Q: The target is the glycine cleavage system H protein of Xanthomonas campestris pv. campestris: MSEIPGDLKFLKSHEWARVEGNGRVTVGISDHAQGLLGDLVYVELPAVGDTVQAGNGAAVVESVKAASDVYSPVTGTVVEVNASLSDKPETINEDAYGEGWIFVVEIDDKEQLNELLAPDDYAELLEDDAH

The starting binder is this nanobody: QVQLVETGGGLVQPGGSLRLSCAASGFKFYLSDMGWARQVPGKGLEWVSYIDDGGNTDYQSSVKGRFTISRDNAKSTVYLQMNSLKPEDTAVYYCARKIYLSGILRGEPPKFYWGQGTQVTVSS

How does it sit on the target?

A: It has no reliable predicted placement. Every structure and outcome discussed here is computed, and none is measured. Residues are numbered sequentially along each chain, without an antibody numbering scheme. Each round mutates the parent, meaning the best binder so far.

Q: What do G54->R in CDR2 and S102->D in CDR3 do in round 1?

A: They are predicted to be beneficial, and this design becomes the parent. The nanobody now has a defined pose, with R54 forming a salt bridge to target E115, while D102 only grazes target L36. The charge pair is a plausible cause, though neither mutation is tested alone.

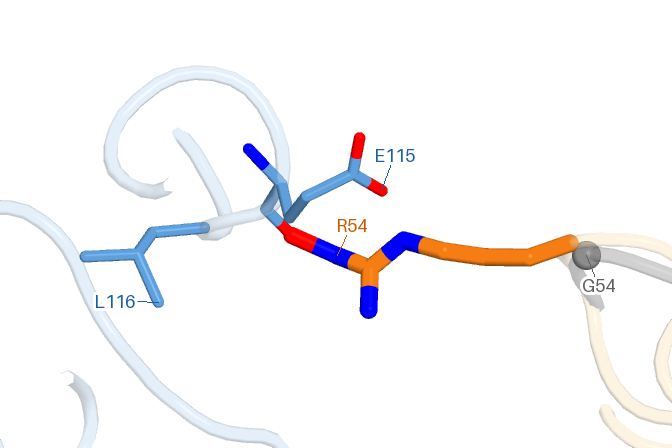
G54->R beside target E115 and L116, with the old side chain gray, the new one orange and target residues blue. Only one of the repeated predictions is pictured each time, with dashes for its possible hydrogen bonds; the text follows the consensus of the predictions, so the two can differ.

Q: Round 2 pairs Y30->N in CDR1 with R97->H in CDR3. What happens?

A: The design ranks far lower, so the parent stays. In the parent, Y30 hydrogen-bonds to target D121 and R97 makes a salt bridge with target D129. Both replacements are shorter, and histidine is mostly uncharged, which may explain why the variant cannot be placed reliably.

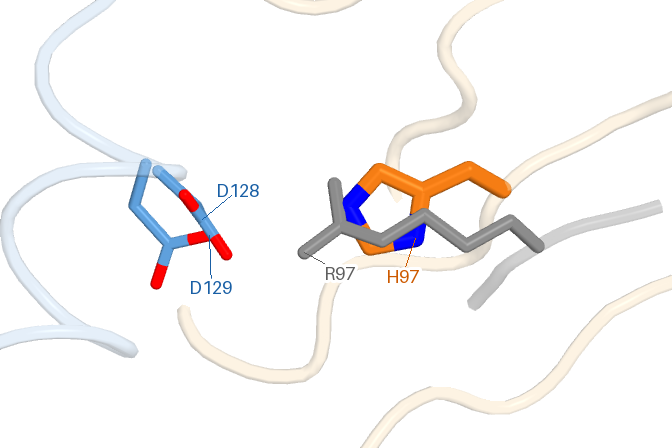
R97->H with target D128 and D129.

Q: And S32->I, R54->G and G103->L in round 3?

A: Together they are predicted to be neutral and are not kept. Binder L103 settles against target H14, A33, L36 and L37, where glycine hardly made contact, and I32 brushes target K12 and L125. However, the salt bridge to target E115 disappears. The added packing may offset the lost charge pair.

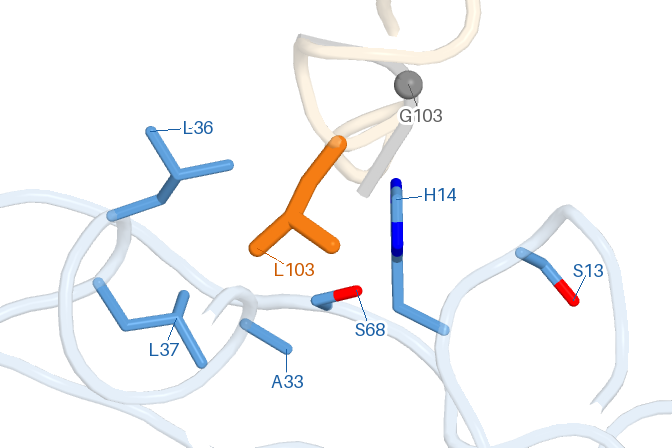
G103->L among target H14, A33, L36 and L37.

Q: How does round 4 fare, with R54->H, I99->G and I104->L?

A: It is predicted to be strongly deleterious, and the parent stands. The mutations alter the binder's bridge to target E115, its I99 packing against target D129, and its I104 packing against target A33 and L36. No trustworthy pose remains to show which change matters most.

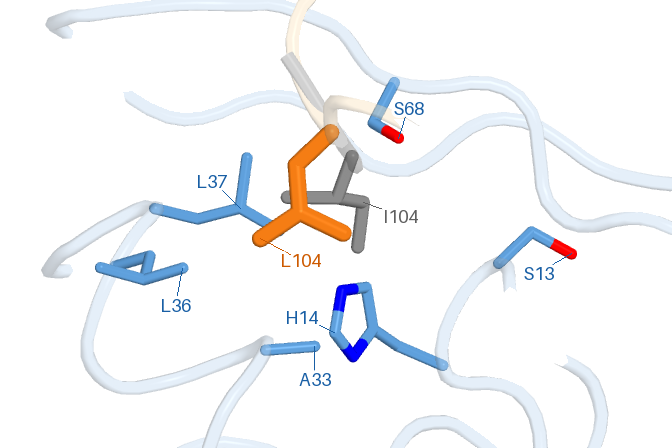
I104->L near target A33, L36 and S68.

Q: Round 5 brings L31->K in CDR1 and Y113->H in CDR3. What follows?

A: Binding is predicted to weaken greatly, so both are dropped. The parent's L31 rests against target D121 and hydrogen-bonds through its backbone to target K12, whereas Y113 just skims target H131. The variant's placement is uncertain. A new lysine might be repelled by target K12, but the two mutations cannot be separated.

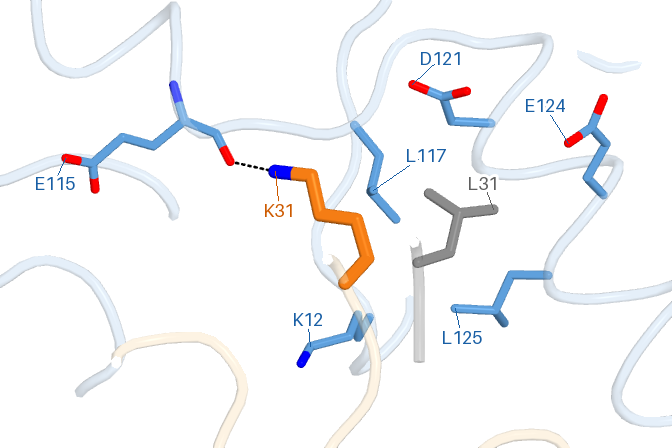
L31->K with target K12, L117 and D121.

Q: What about D53->E, G103->I and I104->Q in round 6?

A: This design ranks slightly higher and becomes the parent. Binder I103 lies against target A33, L36, L37 and S68, a largely nonpolar patch that should suit isoleucine. Binder E53 retains the salt bridge to target K12. Binder Q104 gives up the packing on target A33 and L36 but keeps the backbone hydrogen bond to target S68. The hydrophobic contact effectively shifts along the loop, perhaps explaining why the gain is small.

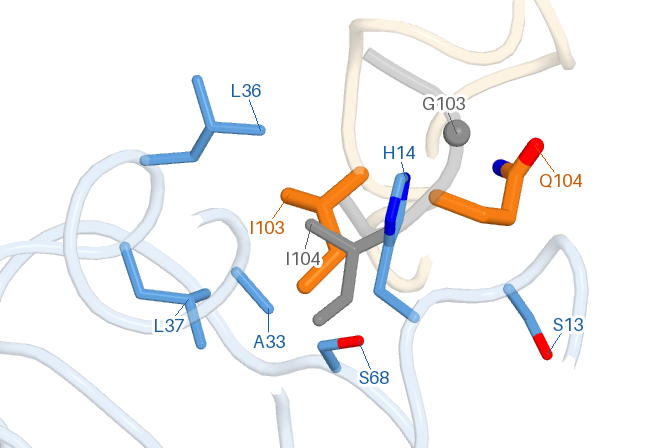
I104->Q and G103->I beside target A33, L36, L37 and S68.

Q: Round 7 makes I99->N and L101->Y, both in CDR3. What is the result?

A: The pair is predicted to strengthen binding and is carried forward. Binder position 99 touches target D129 only lightly either way. Y101 keeps leucine's backbone hydrogen bonds to target H32 and D129 and most of its packing, losing that with target L126. These contacts do not explain the gain.

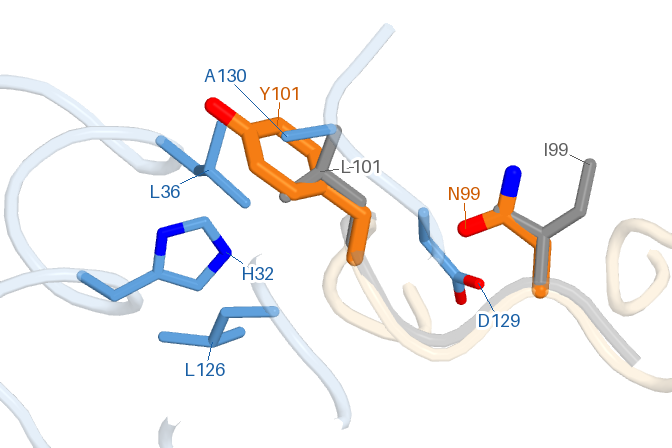
L101->Y and I99->N with target H32, L126, D129 and A130.

Q: Where do F27->L, Y101->N and D102->S leave round 8?

A: It ranks lower, and the parent is retained. Binder L27 still meets target D128, and S102 adds a backbone hydrogen bond to target H14. Binder N101 hydrogen-bonds to target L126 and D129 but leaves H32 and A130. Binder K28 gains a salt bridge, while R54 and R97 lose theirs. The new polar contacts apparently do not cover the losses.

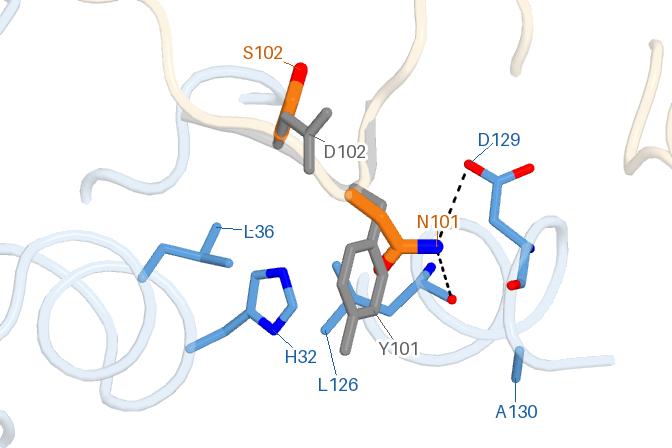
Y101->N and D102->S near target H32, L126, D129 and A130.

Q: Round 9 restores starting residues with R54->G, N99->I and I103->G. How does that compare?

A: It is predicted to be highly deleterious and is discarded. Position 99 changes little, but the glycines give up the bridge to target E115 and the packing around target L36 and L37. Binder Q104 also loses its bond to target S68. Unlike in round 3, no added bulk at 103 is there to compensate for removing R54.

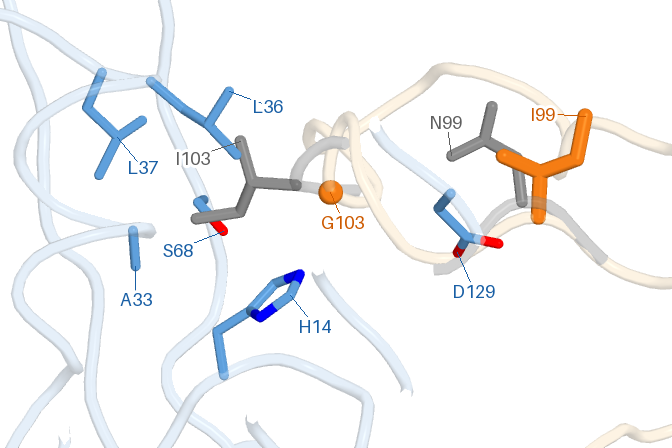
I103->G and N99->I with target A33, L36, L37 and D129.

Q: What comes of S32->I, D52->T and K98->P in round 10?

A: They are predicted to be slightly beneficial, giving a new parent. Binder I32 and P98 only skim the target, and T52 makes no lasting contact. Binder L31 stops packing against target L125, and Y101 loses its backbone bond to target D129, so the contacts leave the improvement unexplained.

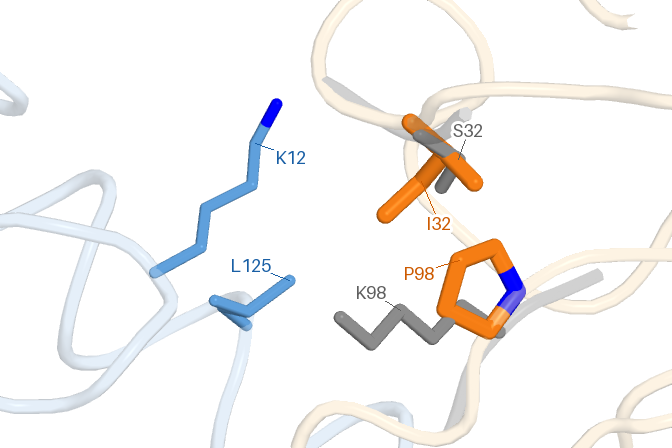
S32->I and K98->P with target K12 and L125.

Q: And round 11, with N99->I, D102->E and L105->E?

A: The ranking is about the same, so the parent stays. Binder positions 99 and 102 remain at the fringe, and E105 lies against target A66 as leucine did. That contact does not seem to require a hydrophobic residue.

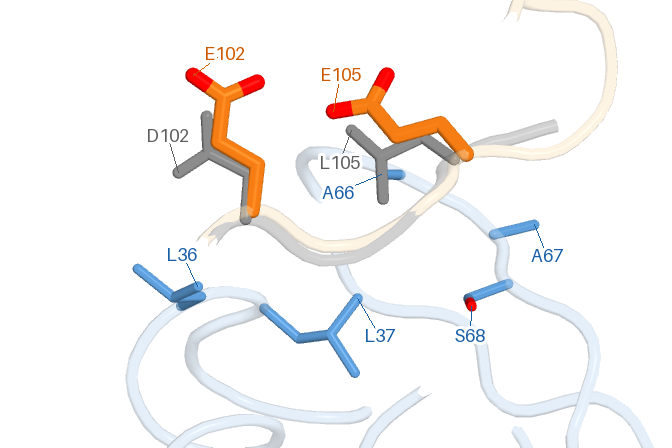
L105->E and D102->E near target L36 and A66.

Q: Round 12 combines N99->L, Y101->L and R106->Q. What is predicted?

A: Binding is predicted to weaken, and none is kept. Binder Q106 preserves the backbone pairing with target A67, but loses contact with target V60 and trades a salt bridge to target D69 for a hydrogen bond. L101 regains packing with target L126, and L99 stays peripheral. Losing either the charge or the aromatic ring could be responsible.

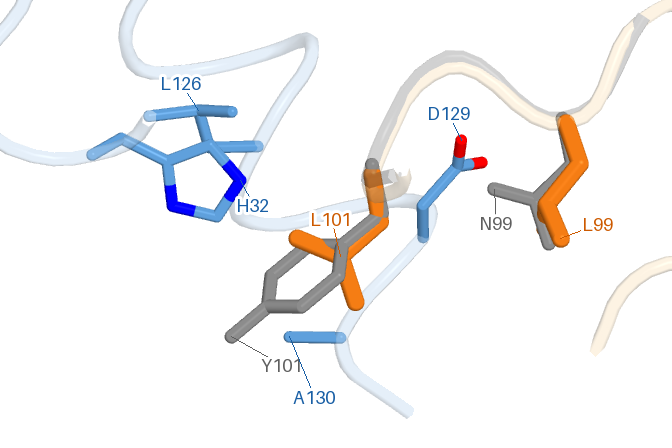
Y101->L and N99->L with target H32, L126, D129 and A130.

Q: How do E53->D, R54->K and D102->P do in round 13?

A: The variant ranks far lower and is set aside. Binder D53 still pairs with target K12, but K54 scarcely reaches target E115, and P102 makes no stable contact. Binder L31 and Y100 lose backbone hydrogen bonds to target K12 and H14, respectively. Proline restricts the backbone and may distort CDR3, although the CDR2 mutations could contribute.

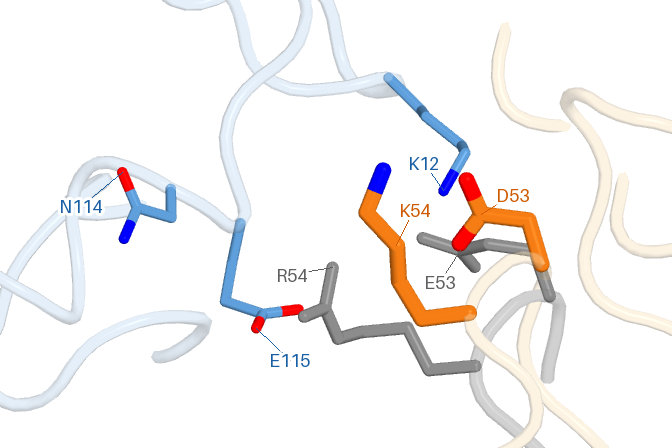
R54->K and E53->D beside target K12, N114 and E115.

Q: What about Y101->L with L105->R in round 14?

A: The combination is predicted to be deleterious, leaving the parent in place. Binder R105 keeps contact with target A66 and adds a hydrogen bond to the backbone of target L36. Binder L101 adds a backbone bond to target D129 but lacks tyrosine's packing against target A130. As in rounds 8 and 12, removing the ring accompanies a decline, suggesting that it matters.

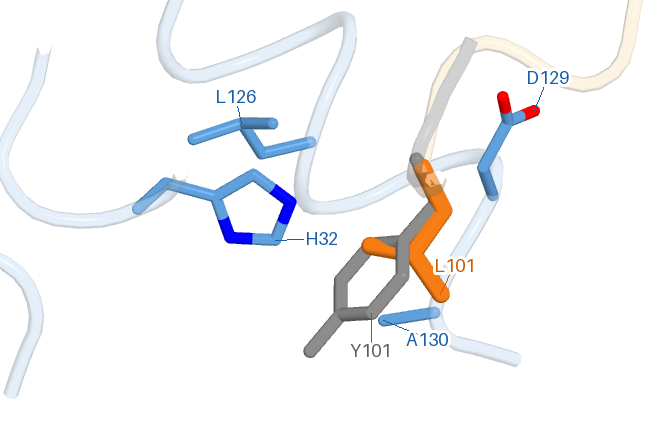
Y101->L with target H32, L126, D129 and A130.

Q: Round 15 introduces Y30->R, T52->S and D58->Y. What is their effect?

A: They are predicted to be neutral and are not adopted. Binder R30 forms a salt bridge with target D121, which tyrosine only brushes in this parent, and K28 joins it. Binder D33 loses its bridge to target K12, possibly cancelling the gain. Neither S52 nor Y58 engages the target consistently.

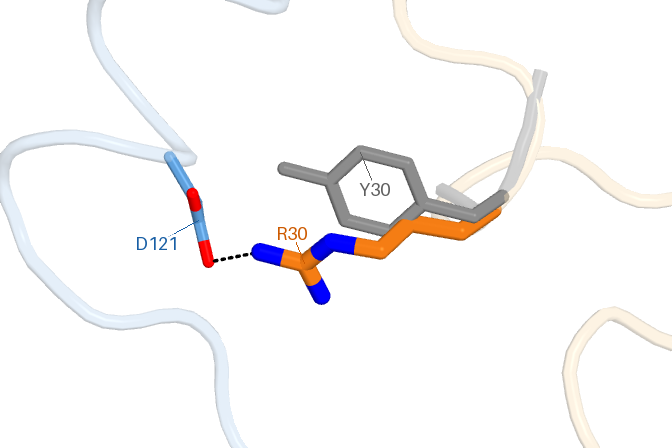
Y30->R beside target D121.

Q: And I103->P, Q104->L and L105->T in round 16?

A: That design ranks lower, so the parent holds. Binder P103 meets target L36 and L37 but no longer A33 or S68. L104 keeps its backbone bond and reaches target Y71, while T105 stays against target A66. Poorer coverage of the nonpolar patch, or a stiffer loop, may be the cost.

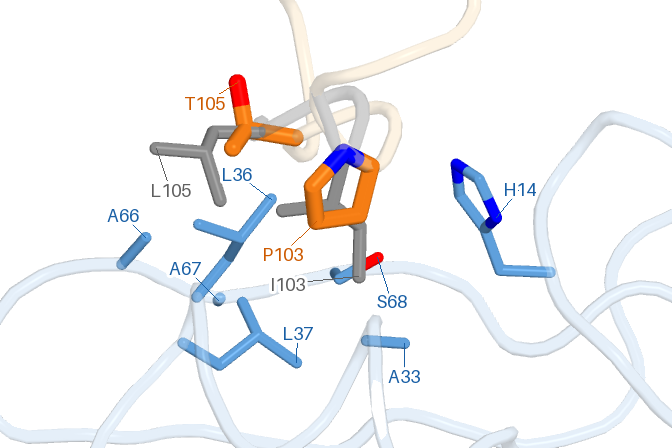
I103->P and L105->T near target A33, L36, L37 and A66.

Q: Round 17 puts Y30->R together with L105->R. How does it fare?

A: It is predicted to strengthen binding and becomes the parent. Binder R30 and K28 bridge to target D121, and R105 hydrogen-bonds to the backbone of target L36, although D33 loses target K12 and I103 loses target S68. Each arginine appeared earlier on the same parent without a gain. Their companion mutations may have masked a benefit, or the two may help only together.

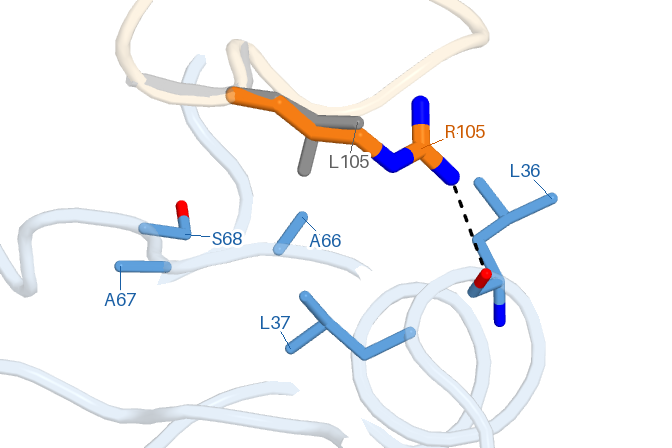
L105->R with target L36, L37 and A66.

Q: What do R54->G and I103->L do in round 18?

A: They are predicted to be deleterious, and the parent stays. Binder G54 loses the packing against target E115. L103 picks up target H14 and S68 but lets go of L36. Since leucine still covers much of the patch, losing R54 is a plausible cause, though it is not isolated.

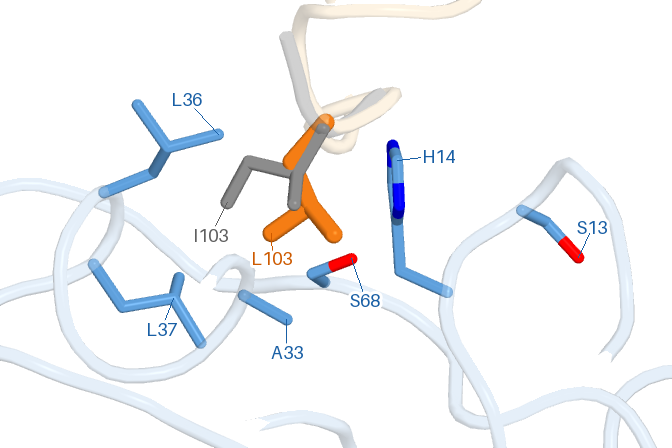
I103->L among target H14, A33, L36, L37 and S68.

Q: Which design is best overall?

A: The round 17 design, which ranks far higher than the start and has a confidently predicted interface. It carries Y30->R, S32->I, D52->T, D53->E, G54->R, K98->P, I99->N, L101->Y, S102->D, G103->I, I104->Q and L105->R.

Its sequence is: QVQLVETGGGLVQPGGSLRLSCAASGFKFRLIDMGWARQVPGKGLEWVSYITERGNTDYQSSVKGRFTISRDNAKSTVYLQMNSLKPEDTAVYYCARPNYYDIQRRGEPPKFYWGQGTQVTVSS

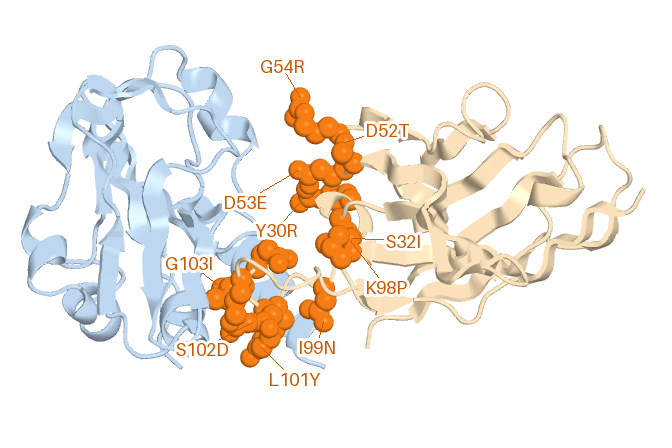
The whole final complex, with the target pale blue, the binder pale orange and side chains that differ from the start as orange spheres.

Q: What does this target want from a binder?

A: The predictions favor long, positive side chains facing its acidic surface: binder K28 at target D121 and E124, R30 at D121, R54 at E115, R97 at D129 and R106 at D69. Target K12 takes an acidic partner at binder position 53, with nonpolar L31 alongside.

In CDR3, they favor tyrosine at 101 against target H32 and A130, and a branched hydrophobic residue at 103 against target A33, L36 and L37. Binder Y100 rests on target K12 and L125, and R105 reaches the backbone of target L36. Backbone hydrogen bonds from binder positions 100, 101, 104 and 106 hold the loop against the target.

The predictions disfavor designs that replace Y101, shorten R97 or R106, put lysine at 31, place proline at 102 or 103, or remove R54 without a compensating gain. Each of those mutations comes with others, so these cautions are inferences from combinations.